Client: Which surface of the target does the binder cover?

Consultant: It covers one face of a helix and a nearby loop on a DUF2513 domain-containing protein from Hyphomicrobiales. All structures and outcomes here are model predictions, with no experimental test behind them.

Client: The target sequence is: MKRDMDLVRDVLLALEDVPAHFGAPVKLTIGQAPLAFADRPNGDVAYHIRIMTQGDLISMGGISEDGITIERYHGFRWLGHEFLDDVRDPKAWSAAKDGAKKVGSGSLGFIWEVAKSLGKYELGKRLGIPLS

The starting nanobody is: QVQLQESGGGLVQAGGSLRLSCAASGRTFSLYAMGWFRQAPGKEREFVAAVGLRDGSTYNADSVKGRFTISRDNAKNTVSLQMNSLKPEDTAVYYCAAFRGKIILEKFVDYWGQGTQVTVSS

Folding the sequences together gives this model.
């Protein structure tokens, strides 16, 4: 199954406000709020949640044998916060994806580096100060 | 930009049916997942149903599952909510909503309608 970076970002956006940590895990069901995504099959969402966990963006105990139940969601890992902070802005995200497409790369590291540069530019512009 | 206008609300007896309609104006209606929320007096607004960018992909709150059916017509830029087996607990102002992106959460609603009252008498 091909990795869909739009879905990765959407999952992080949907989960950002869930008040979970290791001491207070939250039960989630794929296909129900907050993990309901238009035109995306539950199997695709489940696959992406698994690889996002393996990639240290989020933490969970696993997906049950029904393929949709996460009994213990533990919240974002540090890397998940850093990535979302850099790609939350839609303009930064769109530009990062365009840059990756031009070089034929689906690399998370490359997409992320472009988003960081655009995020610094946008922040400096909004605050009216140079950022180094 | 999308403007949304609901219609079809009214007074109905318990066990009855109503069909709500939401007309969208402006460009790019087909780029939005669409849905309905409702707010009863003194309560927080709650999700009712949503439909994806293409007809046939739907999401329903447990409280209305099996009773309400959402659909969309992209050619007419409309979203409809067929409400059957209505209960007094369904009494609320019903709002049409357009979601930013594909995330079905109130936090990501970009455009709201003005609301239409549905009153279910016992």
């Amino acid at each position: 199954m091909k990795r869909d970076m739009d879905l990765v970002r959407d999952v992080l956006l949907a989960l950002e406000d869930v008040p979970a940590h290791f001491g207070a895990p939250v039960k989630l069901t794929i296909g129900q709020a907050p993990l309901a995504f238009a035109d995306r099959p539950n199997g695709d969402v489940a696959y992406h949640i698994r690889i996002m966990t393996q990639g240290d963006l989020i933490s969970m105990g696993g997906i049950s044998e029904d393929g949709i139940t996460i009994e213990r969601y533990h919240g974002f890992r540090w890397l998940g916060h850093e990535f979302l902070d850099d790609v939350r802005d839609p303009k930064a995200w769109s530009a990062a994806k365009d840059g990756a497409k031009k070089v034929g790369s689906g690399s998370l590291g490359f997409i992320w580096e472009v988003a960081k540069s655009l995020g610094k530019y946008e922040l400096g512009k909004r605050l009216g100060i140079p950022l180094s | 930009q999308v403007q949304l206008q609901e219609s079809g609300g009214g007074l109905v007896q318990a066990g009855g049916s109503l069909r709500l309609s939401c007309a969208a104006s402006g460009r790019t209606f087909s780029l939005y997942a669409m849905g309905w929320f409702r707010q009863a007096p003194g309560k927080e607004r709650e999700f009712v149903a949503a439909v994806g960018l293409r007809d046939g992909s739907t999401y329903n709150a447990d409280s209305v599952k099996g009773r309400f059916t959402i659909s969309r017509d992209n050619a007419k830029n409309t979203v409809s909510l067929q409400m059957n087996s209505l209960k007094p607990e369904d009494t609320a102002v019903y709002y049409c909503a357009a979601f930013r992106g594909k995330i079905i959460l109130e936090k990501f609603v970009d455009y709201w309608g003005q609301g239409t009252q549905v009153t279910v008498s016992s």

How do they meet?

Consultant: Numbering runs sequentially along each chain, without an antibody scheme. The binder's CDR3 lies against target helix residues D10, L13 and A14, reaches D17, and follows the loop from A33 to R40. CDR2 meets that loop around D39. Each step is compared with the template, meaning the best design so far.

Client: The first step combines G52M and R54W in CDR2. Binder G52 grazes target A38 and D39, and R54 grazes D39. What happens?

Consultant: Computed binding goes down sharply, and no reliable pose emerges. Both changes add bulk near the target loop, so crowding is plausible, but their effects cannot be separated.

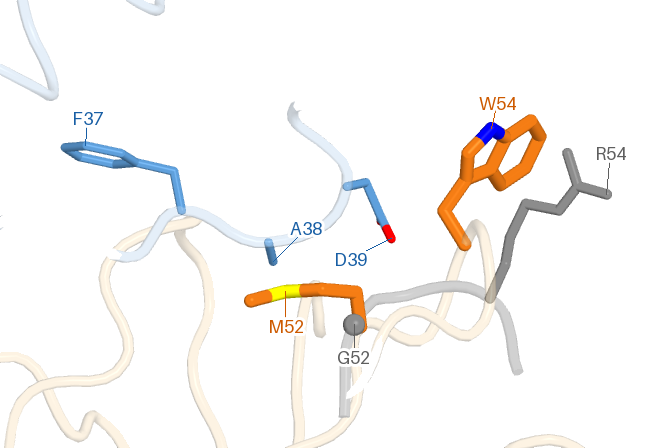
G52M and R54W overlaid on the template's pose near target F37, A38 and D39, with old side chains gray, new ones orange and target residues blue. Throughout, dashed lines are the polar contacts of just the one model drawn; the text counts only contacts that most of the models share.

Client: What about K102G in CDR3? The lysine forms a backbone hydrogen bond with target A38, rests against A38 and R40, and brings its positive charge close to that of R40.

Consultant: It is predicted to be neutral, so the template stays. Glycine keeps the backbone bond, which needs no side chain. Losing the packing may offset the relief from charge repulsion.

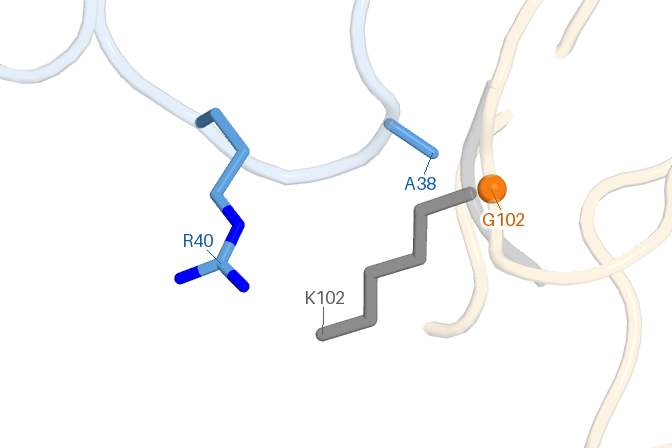
K102G beside target A38 and R40.

Client: And D55T in CDR2, where the aspartate has no lasting contact with the target?

Consultant: Computed binding goes up, and D55T enters the template. The threonine has no lasting contact either, and binder L53 stops packing on target D39, so the contacts do not explain the gain. Removing a negative charge from a loop facing D39 may help.

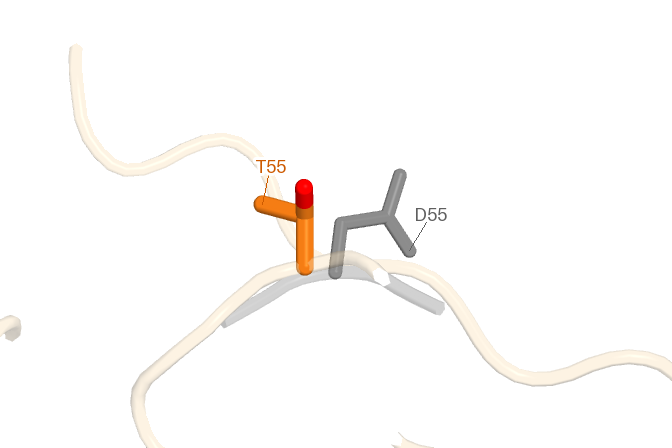
D55T, with no target residue close enough to be drawn.

Client: How does G52L fare, replacing the glycine that brushes target A38 and D39?

Consultant: It is predicted to be strongly deleterious, with no dependable pose. Since this change comes alone, it suggests that a bulky side chain at 52 is enough to keep CDR2 from settling against the target.

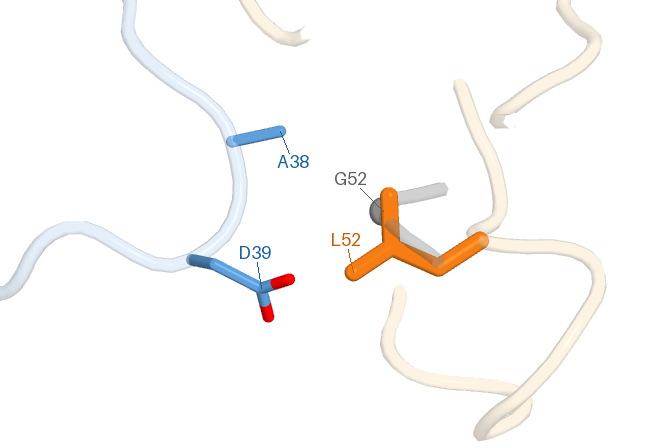
G52L beside target A38 and D39.

Client: Binder K107 in CDR3 forms a salt bridge with target D17. What does K107L do?

Consultant: Computed binding falls a long way, and the binder cannot be placed with confidence. Leucine has no charge to pair with D17, so the salt bridge is probably an important anchor.

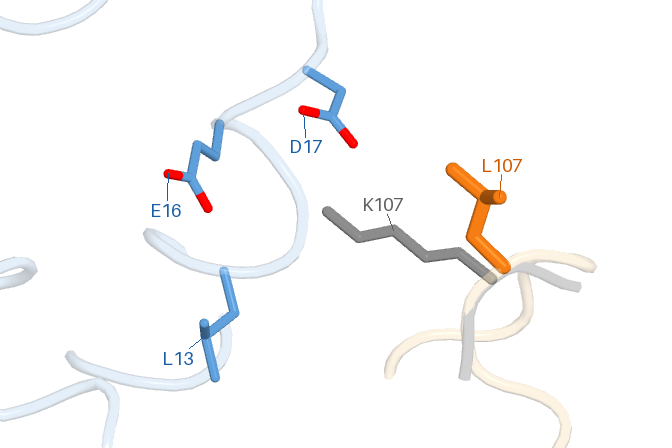
K107L overlaid on the template's pose near target L13, E16 and D17.

Client: Next is L53F. This CDR2 leucine hydrogen-bonds to target D39 through its backbone.

Consultant: Computed binding stays about level, and the change is not kept. F53 makes the same bond, and the backbone of binder T55 also reaches D39. A contact made by the main chain can apparently survive this swap of hydrophobic side chains.

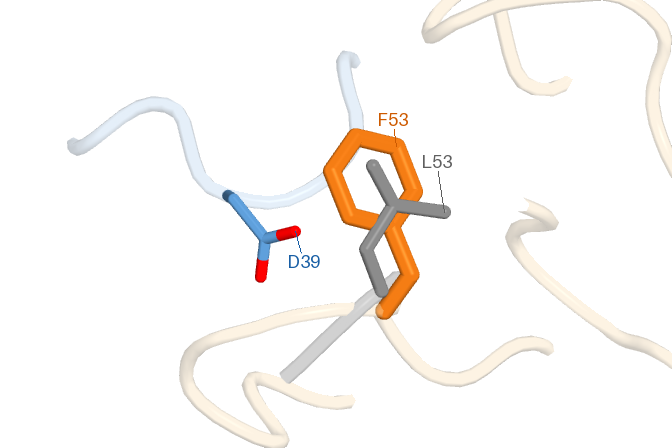
L53F beside target D39.

Client: What about L53N with I103Y? L53 has that backbone bond to D39, while I103 in CDR3 packs against target D10, L13 and F37.

Consultant: The pair is predicted to be strongly deleterious and yields no trustworthy pose. Tyrosine may be too large for the space between the target's helix and loop, though the asparagine could also be responsible.

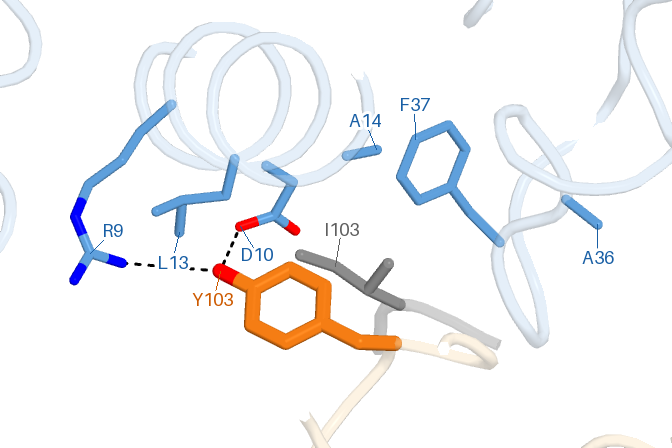
I103Y among target R9, D10, L13, A14, A36 and F37.

Client: Now Y32E comes with K102G. Y32 in CDR1 has no stable target contact. K102 bonds to the backbone of target A38, packs on it and lies near R40.

Consultant: Computed binding rises substantially, and both changes join D55T in the template. E32 only skims target A38 and D39, and G102 keeps its backbone bond. In CDR2, the backbones of T55, G56 and S57 now hydrogen-bond to D39. Backbone NH groups suit a carboxylate well, so a closer fit around D39 may explain the gain. K102G alone is neutral on the starting design, but Y32E is not isolated, so the credit belongs to the pair.

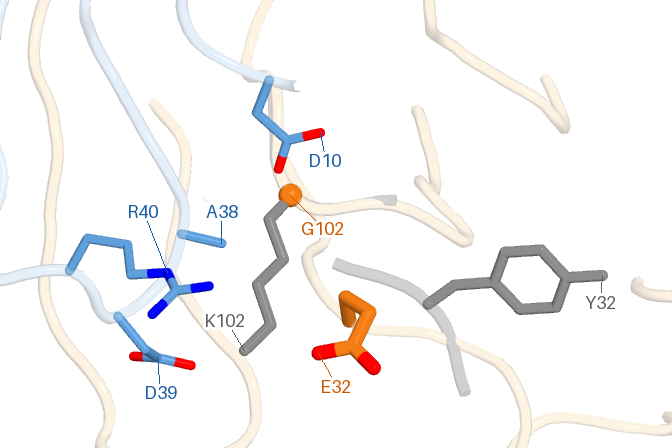
Y32E and K102G with target D10, A38, D39 and R40.

Client: How about G52Q with G102R? G52 lightly touches target A38 and D39, and G102 has only its backbone bond to A38.

Consultant: Computed binding drops steeply, so neither is kept. Q52 packs on D39, but binder L53 and R54 lose their backbone bonds to it, and R54 loses its packing there. R102 keeps the A38 bond and packs on A38, while placing a positive charge near target R40 again. Both a displaced CDR2 and repulsion could contribute.

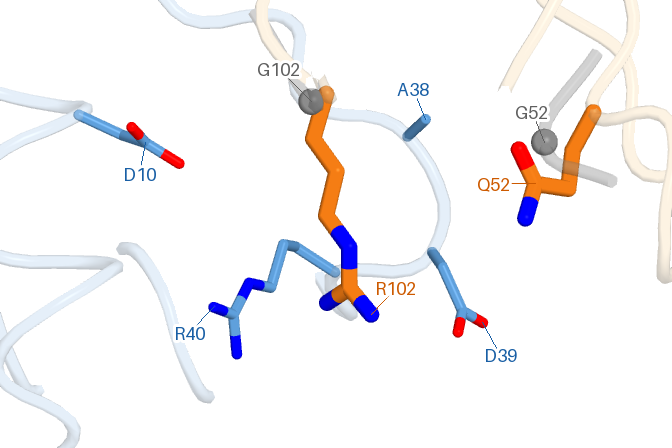
G52Q and G102R with target D10, A38, D39 and R40.

Client: In the template, I103 sits against target D10, L13, A14 and F37. What is the effect of I103L?

Consultant: It is predicted to be strongly deleterious. Leucine still meets L13, A14 and F37 but misses D10, and binder Y59 comes off target A36. The two side chains are the same size and branch at different points, so this site seems to select for shape as well as hydrophobicity.

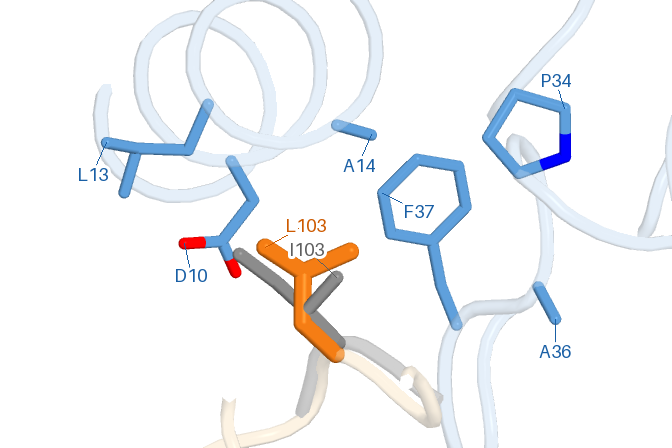
I103L among target D10, L13, A14, P34, A36 and F37.

Client: And L105Y? That CDR3 leucine rests on target A14, A33 and P34.

Consultant: Computed binding goes down. Tyrosine keeps A33 and P34 but loses A14, which binder F108 now touches, and Y59 again leaves A36. A flat ring probably fits these small nonpolar residues less well than leucine does.

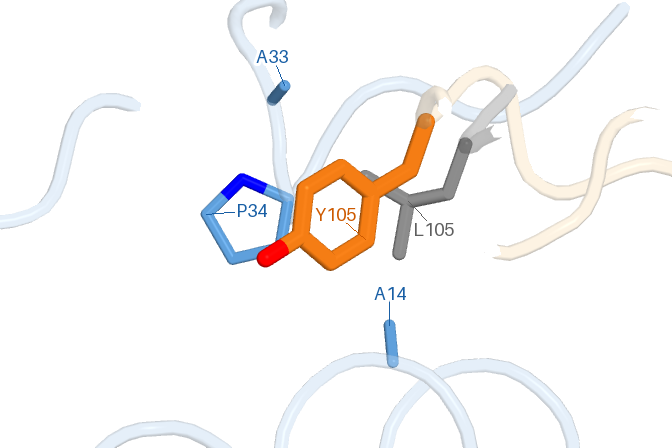
L105Y beside target A14, A33 and P34.

Client: What does G52K do at the glycine skimming target A38 and D39?

Consultant: The predicted loss of binding is large, and no convincing pose appears. Lysine could in principle pair with D39, but there seems to be no room for it, as with leucine.

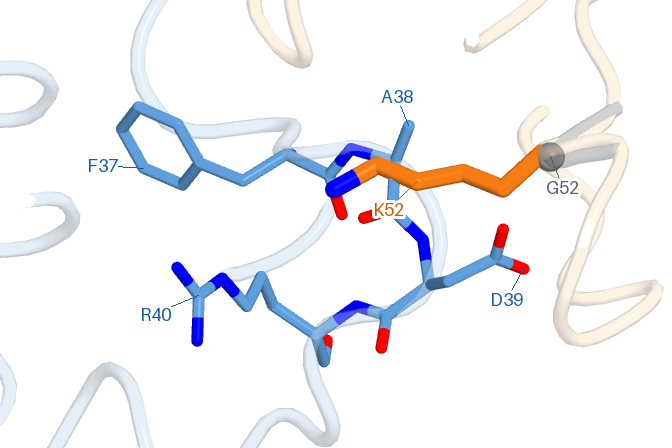
G52K overlaid on the template's pose near target F37, A38, D39 and R40.

Client: Take G56W with I104V. G56 bonds to target D39 through its backbone. I104 has a backbone bond to A36 and packs along A36, F37 and A38.

Consultant: Together they are predicted to be deleterious. W56 loses the bond and merely brushes D39. V104 keeps its bond and packing with A36 but falls short of F37 and A38. Binder Y59 also loses A36, and I103 loses A14. Either a disturbed CDR2 turn or the shorter side chain at 104 could account for the decline.

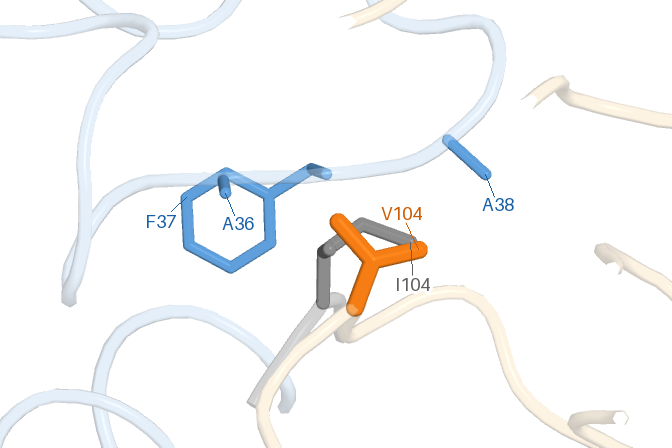
I104V beside target A36, F37 and A38.

Client: What about E32K with F108Y? E32 grazes target A38 and D39, and F108 in CDR3 packs on L13.

Consultant: The pair is predicted to be neutral and is not carried forward. K32 grazes the same residues, while Y108 only brushes L13 and E16. Binder K107 gains a salt bridge to target E16, and S57 loses its bond to D39. Gains and losses may cancel, but tolerating a charge reversal suggests that position 32 need not be negative.

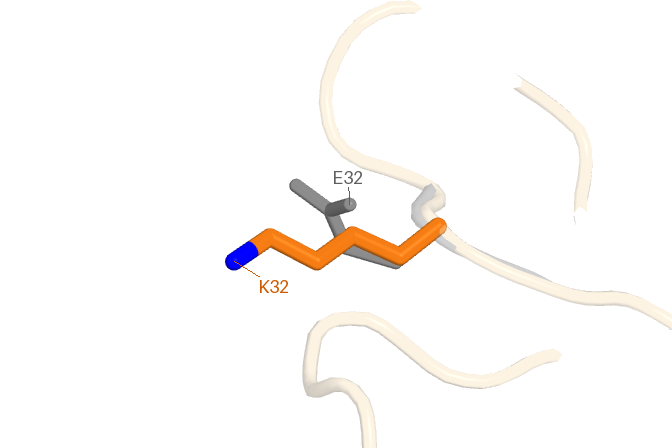
E32K, with no target residue close enough to be drawn.

Client: And G52A, which adds a methyl where the glycine just reaches target A38 and D39?

Consultant: Computed binding goes down, though less than with larger residues there. A52 packs on A38, and binder R54 gains a salt bridge to D39, but L53, R54 and G56 lose their backbone bonds to D39. Even a methyl appears to shift the loop, and the new contacts do not seem to repay that cost.

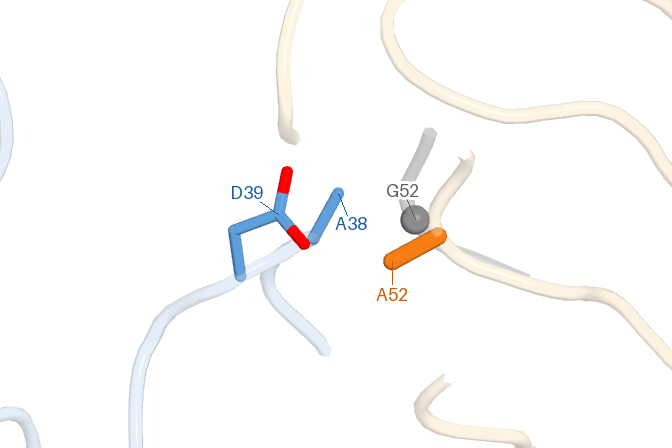
G52A beside target A38 and D39.

Client: Which design is best overall?

Consultant: The one carrying Y32E, D55T and K102G. Its computed binding is far above that of the start, and its interface is predicted with confidence.

Its sequence is: QVQLQESGGGLVQAGGSLRLSCAASGRTFSLEAMGWFRQAPGKEREFVAAVGLRTGSTYNADSVKGRFTISRDNAKNTVSLQMNSLKPEDTAVYYCAAFRGGIILEKFVDYWGQGTQVTVSS

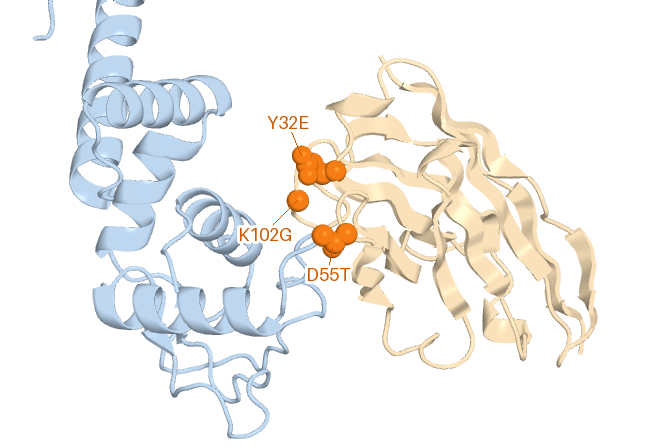
The whole final complex, with the target pale blue, the binder pale orange and the side chains that differ from the start as orange spheres.

Client: What does this target want from a binder?

Consultant: The predictions favor a CDR2 that cradles target D39 with backbone hydrogen bonds from positions 53 to 57, joined by the T55 side chain. Position 52 does best as glycine, while 53 accepts leucine or phenylalanine. Binder Y59 lies against the target loop and bonds to its backbone.

In CDR3, G102 and I104 pair with the backbone of target A38 and A36. The favored packing comes from aliphatic side chains of the right shape: I103 between helix and loop, I104 along the loop, and L105 on A14, A33 and P34. F108 covers target L13, and K107 supplies a positive partner for D17.

The predictions argue against any side chain at 52, leucine at 103, tyrosine at 105 and losing the charge at 107. More tentatively, since these changes come only in pairs, avoid bulk at 56, a shorter residue at 104, tyrosine at 103, and arginine at 102 beside target R40.